# Nanobody substitutions against an elongation factor EFG domain-containing protein

Target, an elongation factor EFG domain-containing protein from Steroidobacteraceae (possibly a single domain of it): MHPELPIECRCWHRHERFQLAFARQAMEVLPRREDTAFAAGARGLTLLAETEMALERPLRVLREVYGNALGIDPPAIRYRHGAEIEEPHMGLRVLCAPQYFDAVRRDLYLRTASIMDAEVNRSFGIVRATGPQVALFGFPDRLIQLTQGQGKLVMWLSHYAPVQEPPPGGSAA

Starting nanobody: QLQLVESGGGLVQAGGSMRLSCAASRNIGDLYAGWHRQAPGKQRELVAKIIGDLTYYADSVKGRFTISRDNTKNTVYLQMNSLKVEDTAVYYCAARDVIRGAYYWGQGTQVTVSS

Here is the predicted structure of the unmutated complex.
Amino acid sequence: MHPELPIECRCWHRHERFQLAFARQAMEVLPRREDTAFAAGARGLTLLAETEMALERPLRVLREVYGNALGIDPPAIRYRHGAEIEEPHMGLRVLCAPQYFDAVRRDLYLRTASIMDAEVNRSFGIVRATGPQVALFGFPDRLIQLTQGQGKLVMWLSHYAPVQEPPPGGSAA
Amino acid sequence: QLQLVESGGGLVQAGGSMRLSCAASRNIGDLYAGWHRQAPGKQRELVAKIIGDLTYYADSVKGRFTISRDNTKNTVYLQMNSLKVEDTAVYYCAARDVIRGAYYWGQGTQVTVSS
């Protein structure tokens, strides 16, 4: 039984008419891991992942095998439909050198993440936060930029919550 | 940043049909897109929303209104059938931008249903 995997990424073959055949062959070369799953279908191969970072390894393998023939769609969110439409919220922890602490905290704030805990001293900065996955796409790469490659990130699926309605903006235009 | 422009509103007789369009200035993907409306003297209310492949409708419009989108045109539609006078309102499009997930609103389009 697999945990809920909130992120999907479709892969397809630029030159194949029958994407199901491509997808079945592609699954045979992919490593099995707890934070990912794979599905073959008429539209190609769907990668399922707990986090955006978990997509890196399977995509690297596929690029090595298929090269320029590989098409990769942008990652997308797997929504859940109950009483309301729900989206995944991620937990995260950043550890970085103290000089990067303010920039990391500011970036997460601008993404509407809720900062649960933030601490900085002479030796390190640490930020713990939660936020909807929709706001966190690209954060791993952004963290590399903000910390000059010297930050560490752990991210996980925390929970699902209803997609919030837009805030009242009435006169935004 | 993201701009949303509604069109398709106007005057229509009760029982009639109308389709609203919301053109986005760039791709909004499978993220939240929705139609809200505000009648004079009332608060803005959700009419319909689409998120991924999932749709939701307010009870007052179920069976009469259909939301859809065409990502090749960056456009969200609201098909309104069996219109009633109480559907008269300014209709606003809202969508979530793929950049950091921020919400944006359009300027609105007037729908007036006469009896």

The site consisted mostly of target loops. Tyr79, His81 and Ile85 of the target faced the binder's CDR2, while Glu87 on a strand and the helical Asp107, Arg111 and Val134 met CDR3. The target's proline-rich tail, from Val163 onward, lay against both CDR and framework residues. Numbering is sequential along each chain and follows no antibody scheme.

All structures and outcomes here were computed, not measured. Each variant was made from, and compared with, the best design so far, called the reference.

1. The CDR2 substitution Y56K in the binder strengthened predicted binding. Tyr56 had only grazed the target's Ile85, whereas Lys56 rested against it and donated a hydrogen bond to the backbone of the target's Ala83. The binder's Tyr103 also gained packing against the target's Gln164. Lysine probably suited this spot because its flexible carbon chain can lie along a nonpolar residue while its amine reaches a backbone carbonyl. Y56K was carried forward.

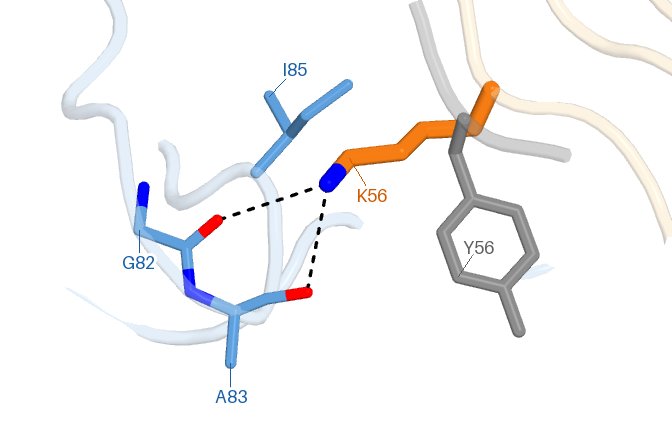
Y56K beside target Gly82, Ala83 and Ile85, with the old side chain in gray, the new one in orange and target residues in blue. The close-ups each come from a single predicted structure, whose polar contacts are dashed; some don't hold up in repeat predictions, and the text doesn't count them.

2. For K49R in CDR2, the prediction in a word was worse. Lys49 had formed a salt bridge with the target's Glu165, but Arg49 only brushed that residue and Ile85. The packing of binder Lys56 on target Ile85 and of binder Tyr103 on target Gln164 also disappeared. Since the charge was unchanged, the larger guanidinium group presumably could not take the position that the lysine amine had held. Lys49 stayed.

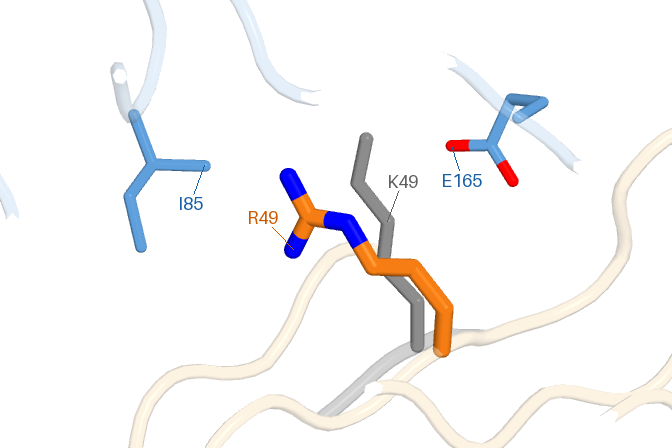
K49R with target Ile85 and Glu165.

3. For D30N in CDR1, the computed binding verdict was favorable. Asp30 had made only marginal contact with the target's Tyr79, while Asn30 formed a hydrogen bond to the backbone of the target's Ile77. The two side chains are nearly the same size, but an amide can donate a hydrogen bond and a charged carboxylate cannot, which likely accounted for the gain. D30N joined Y56K in the reference.

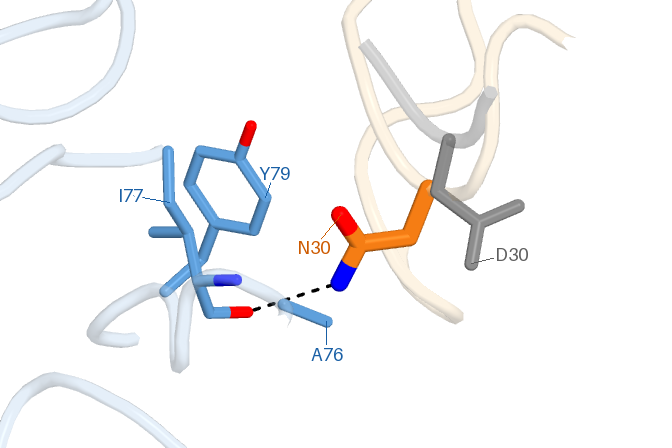
D30N near target Ala76, Ile77 and Tyr79.

4. In the R100D variant, the modelled strength of binding shrank. Arg100 in CDR3 had formed a salt bridge with the target's Asp107 in the starting model, but in the current reference it lay against the target's Leu110 and Arg111. Asp100 held no consistent contact. Although a negative charge might seem a good match for Arg111, aspartate was probably too short to reach the helix as arginine had. The substitution was dropped.

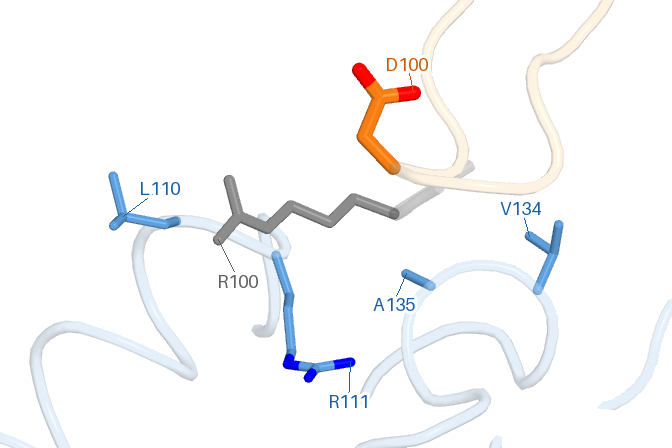
R100D with target Leu110, Arg111, Val134 and Ala135.

5. When I51V was introduced into the reference, predicted binding held steady. Like Ile51, the new valine in CDR2 sat against the target's Tyr79, Ile85 and Val163. Both side chains are branched and nonpolar, and this hydrophobic patch apparently tolerated the loss of one carbon. The reference kept Ile51.

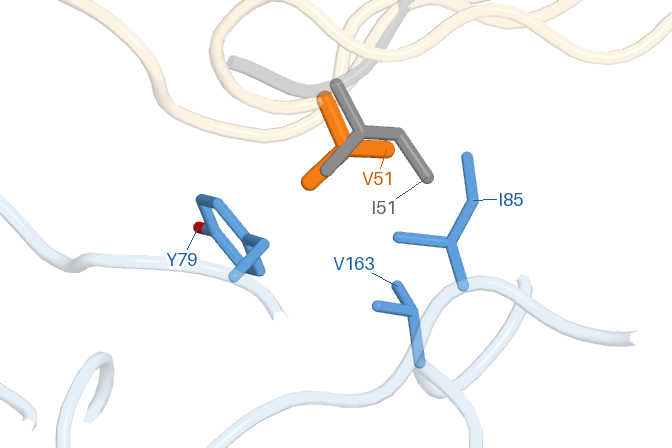
I51V among target Tyr79, Ile85 and Val163.

6. The paired CDR2 substitutions G52L and L54F weakened predicted binding. Leu52 merely skimmed the target's Tyr79, as glycine had, and Phe54 met the same target residues as Leu54, namely His81 and Ile85. Elsewhere, binder Tyr32 gained contact with target Val163, but binder Asn30 lost its hydrogen bond to target Ile77 and binder Lys56 came away from target Ile85. The added bulk may have disturbed nearby interactions without finding new partners, though the effect could not be assigned to either substitution alone. The pair was not adopted.

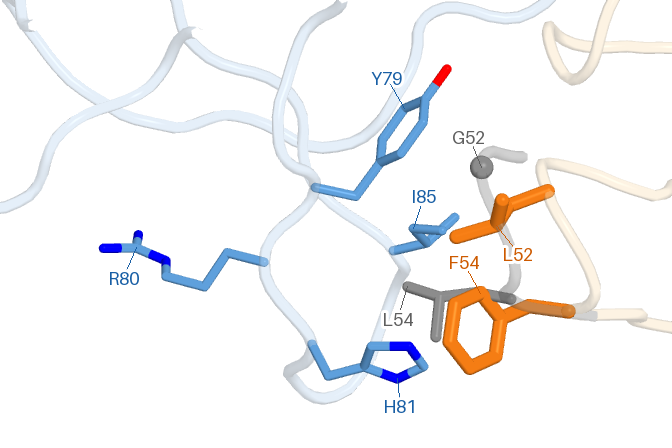
G52L and L54F beside target Tyr79, Arg80, His81 and Ile85.

7. A94W, at the base of CDR3, was in short predicted to be far worse. Trp94 touched the target's Pro166, as Ala94 had, but the whole binder shifted on the target. Its Tyr32 traded a hydrogen bond with target Glu165 for bonds with Tyr79 and Glu87, and also packed against Tyr79. Binder Asn30 lost its bond to target Ile77, and binder Leu31 left target Val134. The space beside Pro166 seemed too small to take an indole ring without displacing the rest of the interface. Ala94 was retained.

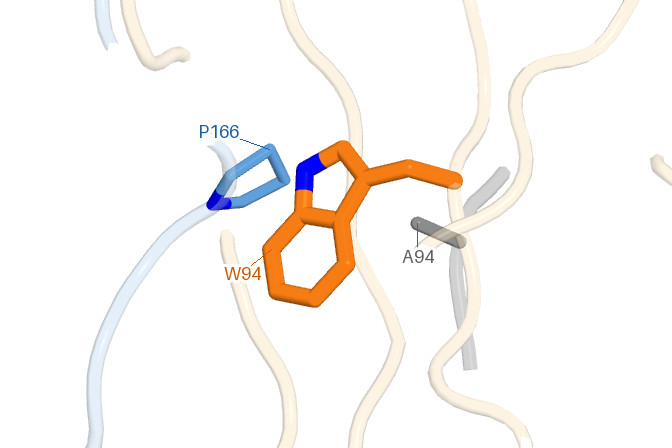
A94W next to target Pro166.

8. For R100K, the computed verdict on binding was neutral. Binder Arg100 had leaned on the target's Leu110 and Arg111. Lys100 kept the contact with Arg111, although it placed a positive charge near that residue's own. Set against the aspartate result, this suggested that a long side chain mattered more here than a complementary charge. Arg100 remained in the reference.

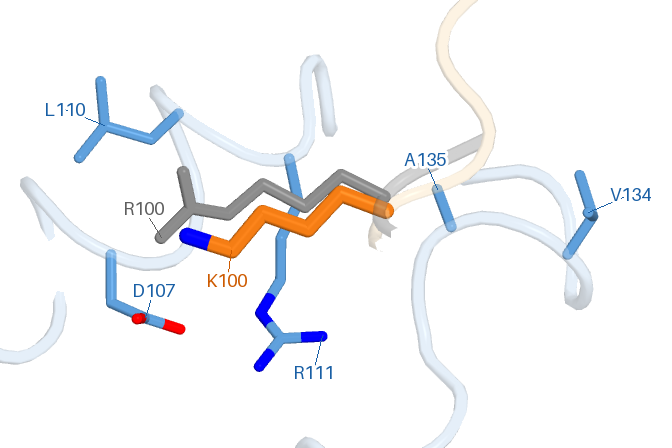
R100K with target Asp107, Leu110, Arg111, Val134 and Ala135.

9. In the R96Y variant, the expected strength of binding fell sharply. Arg96 in CDR3 had paired with the target's Glu87 in a salt bridge and lain against Val134, and Tyr96 preserved only the Val134 contact. Binder Ala94 also lost target Pro166, and binder Arg100 lost target Leu110 and Arg111. New packing of binder Lys49 on target Glu165 and binder Trp105 on target Gly170 did not compensate. The salt bridge, which a neutral tyrosine cannot make, probably helped hold CDR3 in position. Arg96 stayed.

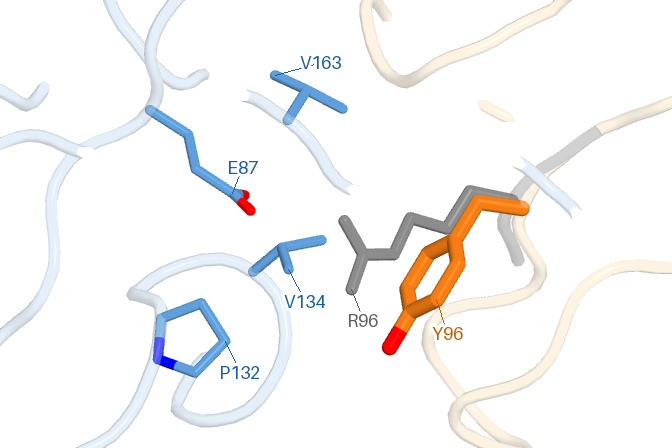
R96Y near target Glu87, Pro132, Val134 and Val163.

10. When D53G and L54F were introduced together into CDR2, predicted binding improved. Neither Asp53 nor Gly53 made a lasting contact with the target. Leu54 had covered the target's His81 and Ile85, and Phe54 now extended to Tyr79 and Arg80 as well, which it had not done alongside Leu52 in variant 6. Glycine may have given the loop the freedom to lay the ring across more of the target, or removing the aspartate may have helped in itself. Neither substitution was tested alone, so the credit belonged to the pair, and both were carried forward.

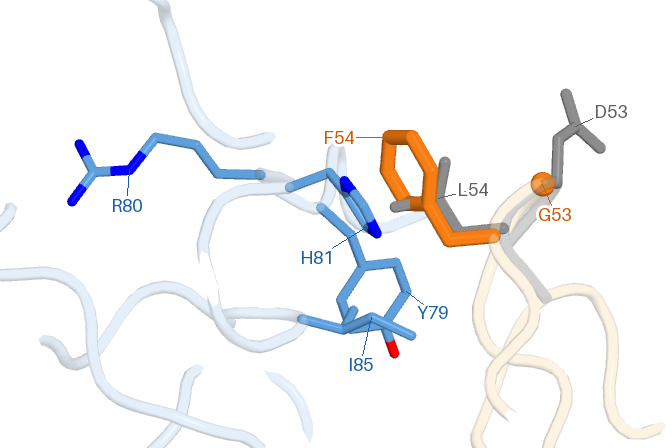
D53G and L54F beside target Tyr79, Arg80, His81 and Ile85.

11. The CDR3 substitution R100T weakened modelled binding. Thr100 found no stable partner in place of the target's Leu110 and Arg111, and the binder's framework Leu46 lost contact with target Glu165. The result fitted the earlier inference about reach: arginine and lysine touched the helix, while the short aspartate and threonine, one charged and one neutral, did not. Arg100 was kept.

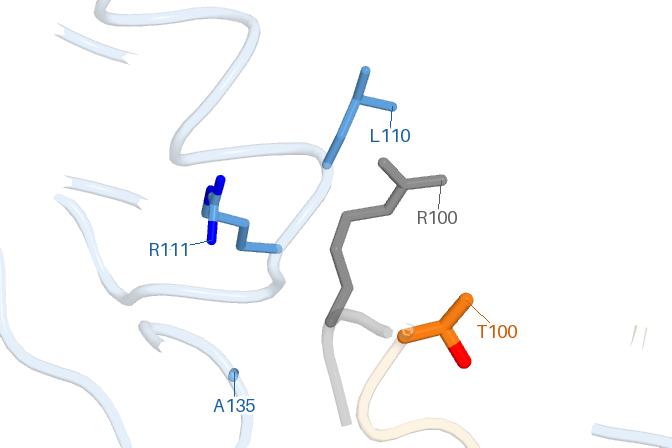
R100T with target Leu110, Arg111 and Ala135.

12. I51V, tried again in the updated reference, could be summed up as neutral in the prediction. Val51 once more matched the contacts of isoleucine with the target's Tyr79, Ile85 and Val163. Target Gln164 gained a hydrogen bond from binder Arg96 and packing from binder Tyr103, while binder Leu46 moved off target Glu165. The tolerance for valine thus survived the neighboring changes in CDR2, but with no advantage, and Ile51 stayed.

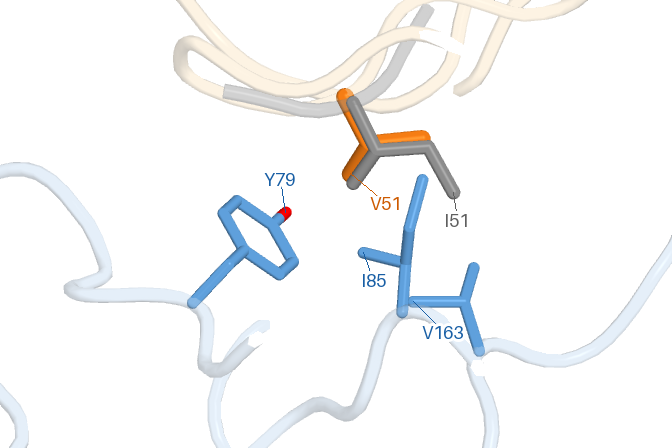
I51V with target Tyr79, Ile85 and Val163.

13. For I99G in CDR3, the predicted binding verdict was neutral. Ile99 had no persistent contact, whereas the backbone of Gly99 formed hydrogen bonds with the target's Arg111 and with the backbone of Val134. Binder Val98 also reached target Phe137, but binder Lys56 lost its hydrogen bond to target Ala83. That loss, or the cost of ordering a more flexible loop, may have offset the gains. I99G was not carried forward.

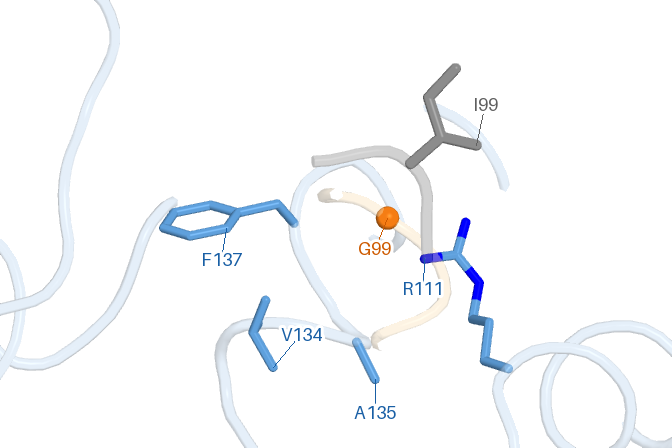
I99G near target Arg111, Val134, Ala135 and Phe137.

14. In the V98P variant, the computed strength of binding stayed about the same. Valine and proline at this CDR3 position each made only glancing contact with the target's Val134. The side chain appeared to contribute little, and the loop seemed to accept the restricted backbone of proline. The reference retained Val98.

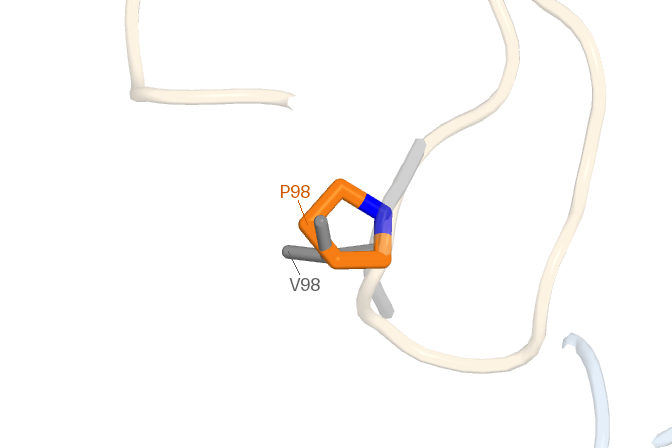
V98P, with no target residue close enough to be drawn.

15. When Y104D was introduced into CDR3, predicted binding declined. Tyr104 had rested on Ser171 in the target's tail, and Asp104 had no reliable contact. Binder Leu46 also lost target Glu165, and binder Arg100 lost target Leu110 and Arg111. The aromatic ring may have both supplied a surface for the tail and supported the shape of CDR3, roles that a small charged residue would fill poorly. Tyr104 stayed.

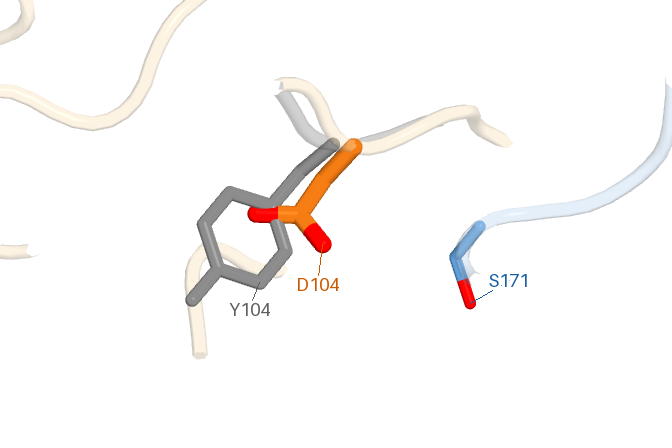
Y104D next to target Ser171.

The best design overall was variant 10, which carried D30N, D53G, L54F and Y56K. It was predicted to bind far better than the starting nanobody, and its interface was modelled with confidence.

Final nanobody: QLQLVESGGGLVQAGGSMRLSCAASRNIGNLYAGWHRQAPGKQRELVAKIIGGFTKYADSVKGRFTISRDNTKNTVYLQMNSLKVEDTAVYYCAARDVIRGAYYWGQGTQVTVSS

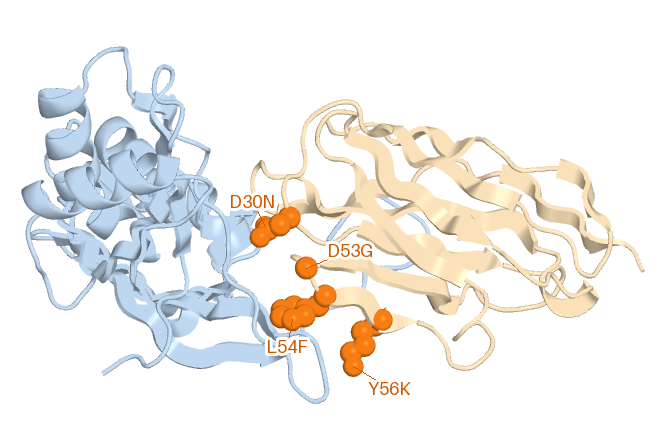
The whole final complex, with the target in pale blue, the binder in pale orange and the side chains that differ from the start as orange spheres.

Against this target, the predictions favored a binder that met Glu87 and Glu165 with well-placed positive charges, supplied by Arg96 and Lys49 respectively. They favored holding the target's proline-rich tail against the binder's ring-bearing Tyr32, His36, Tyr103, Tyr104 and Trp105, with a small residue at position 94 to leave room. Along the target's loop from Ile77 to Ile85, they favored side chains able to donate hydrogen bonds to the backbone, as binder Asn30 and Lys56 could, together with isoleucine or valine at 51 and Phe54 accompanied by Gly53. Binder position 100 did best with a long side chain, arginine or lysine, while 98 and 99 tolerated the substitutions tried.

The predictions weighed most heavily against tryptophan at binder position 94 and tyrosine at 96. They also disfavored arginine at 49, short side chains at 100, aspartate at 104, and the combination of Leu52 with Phe54.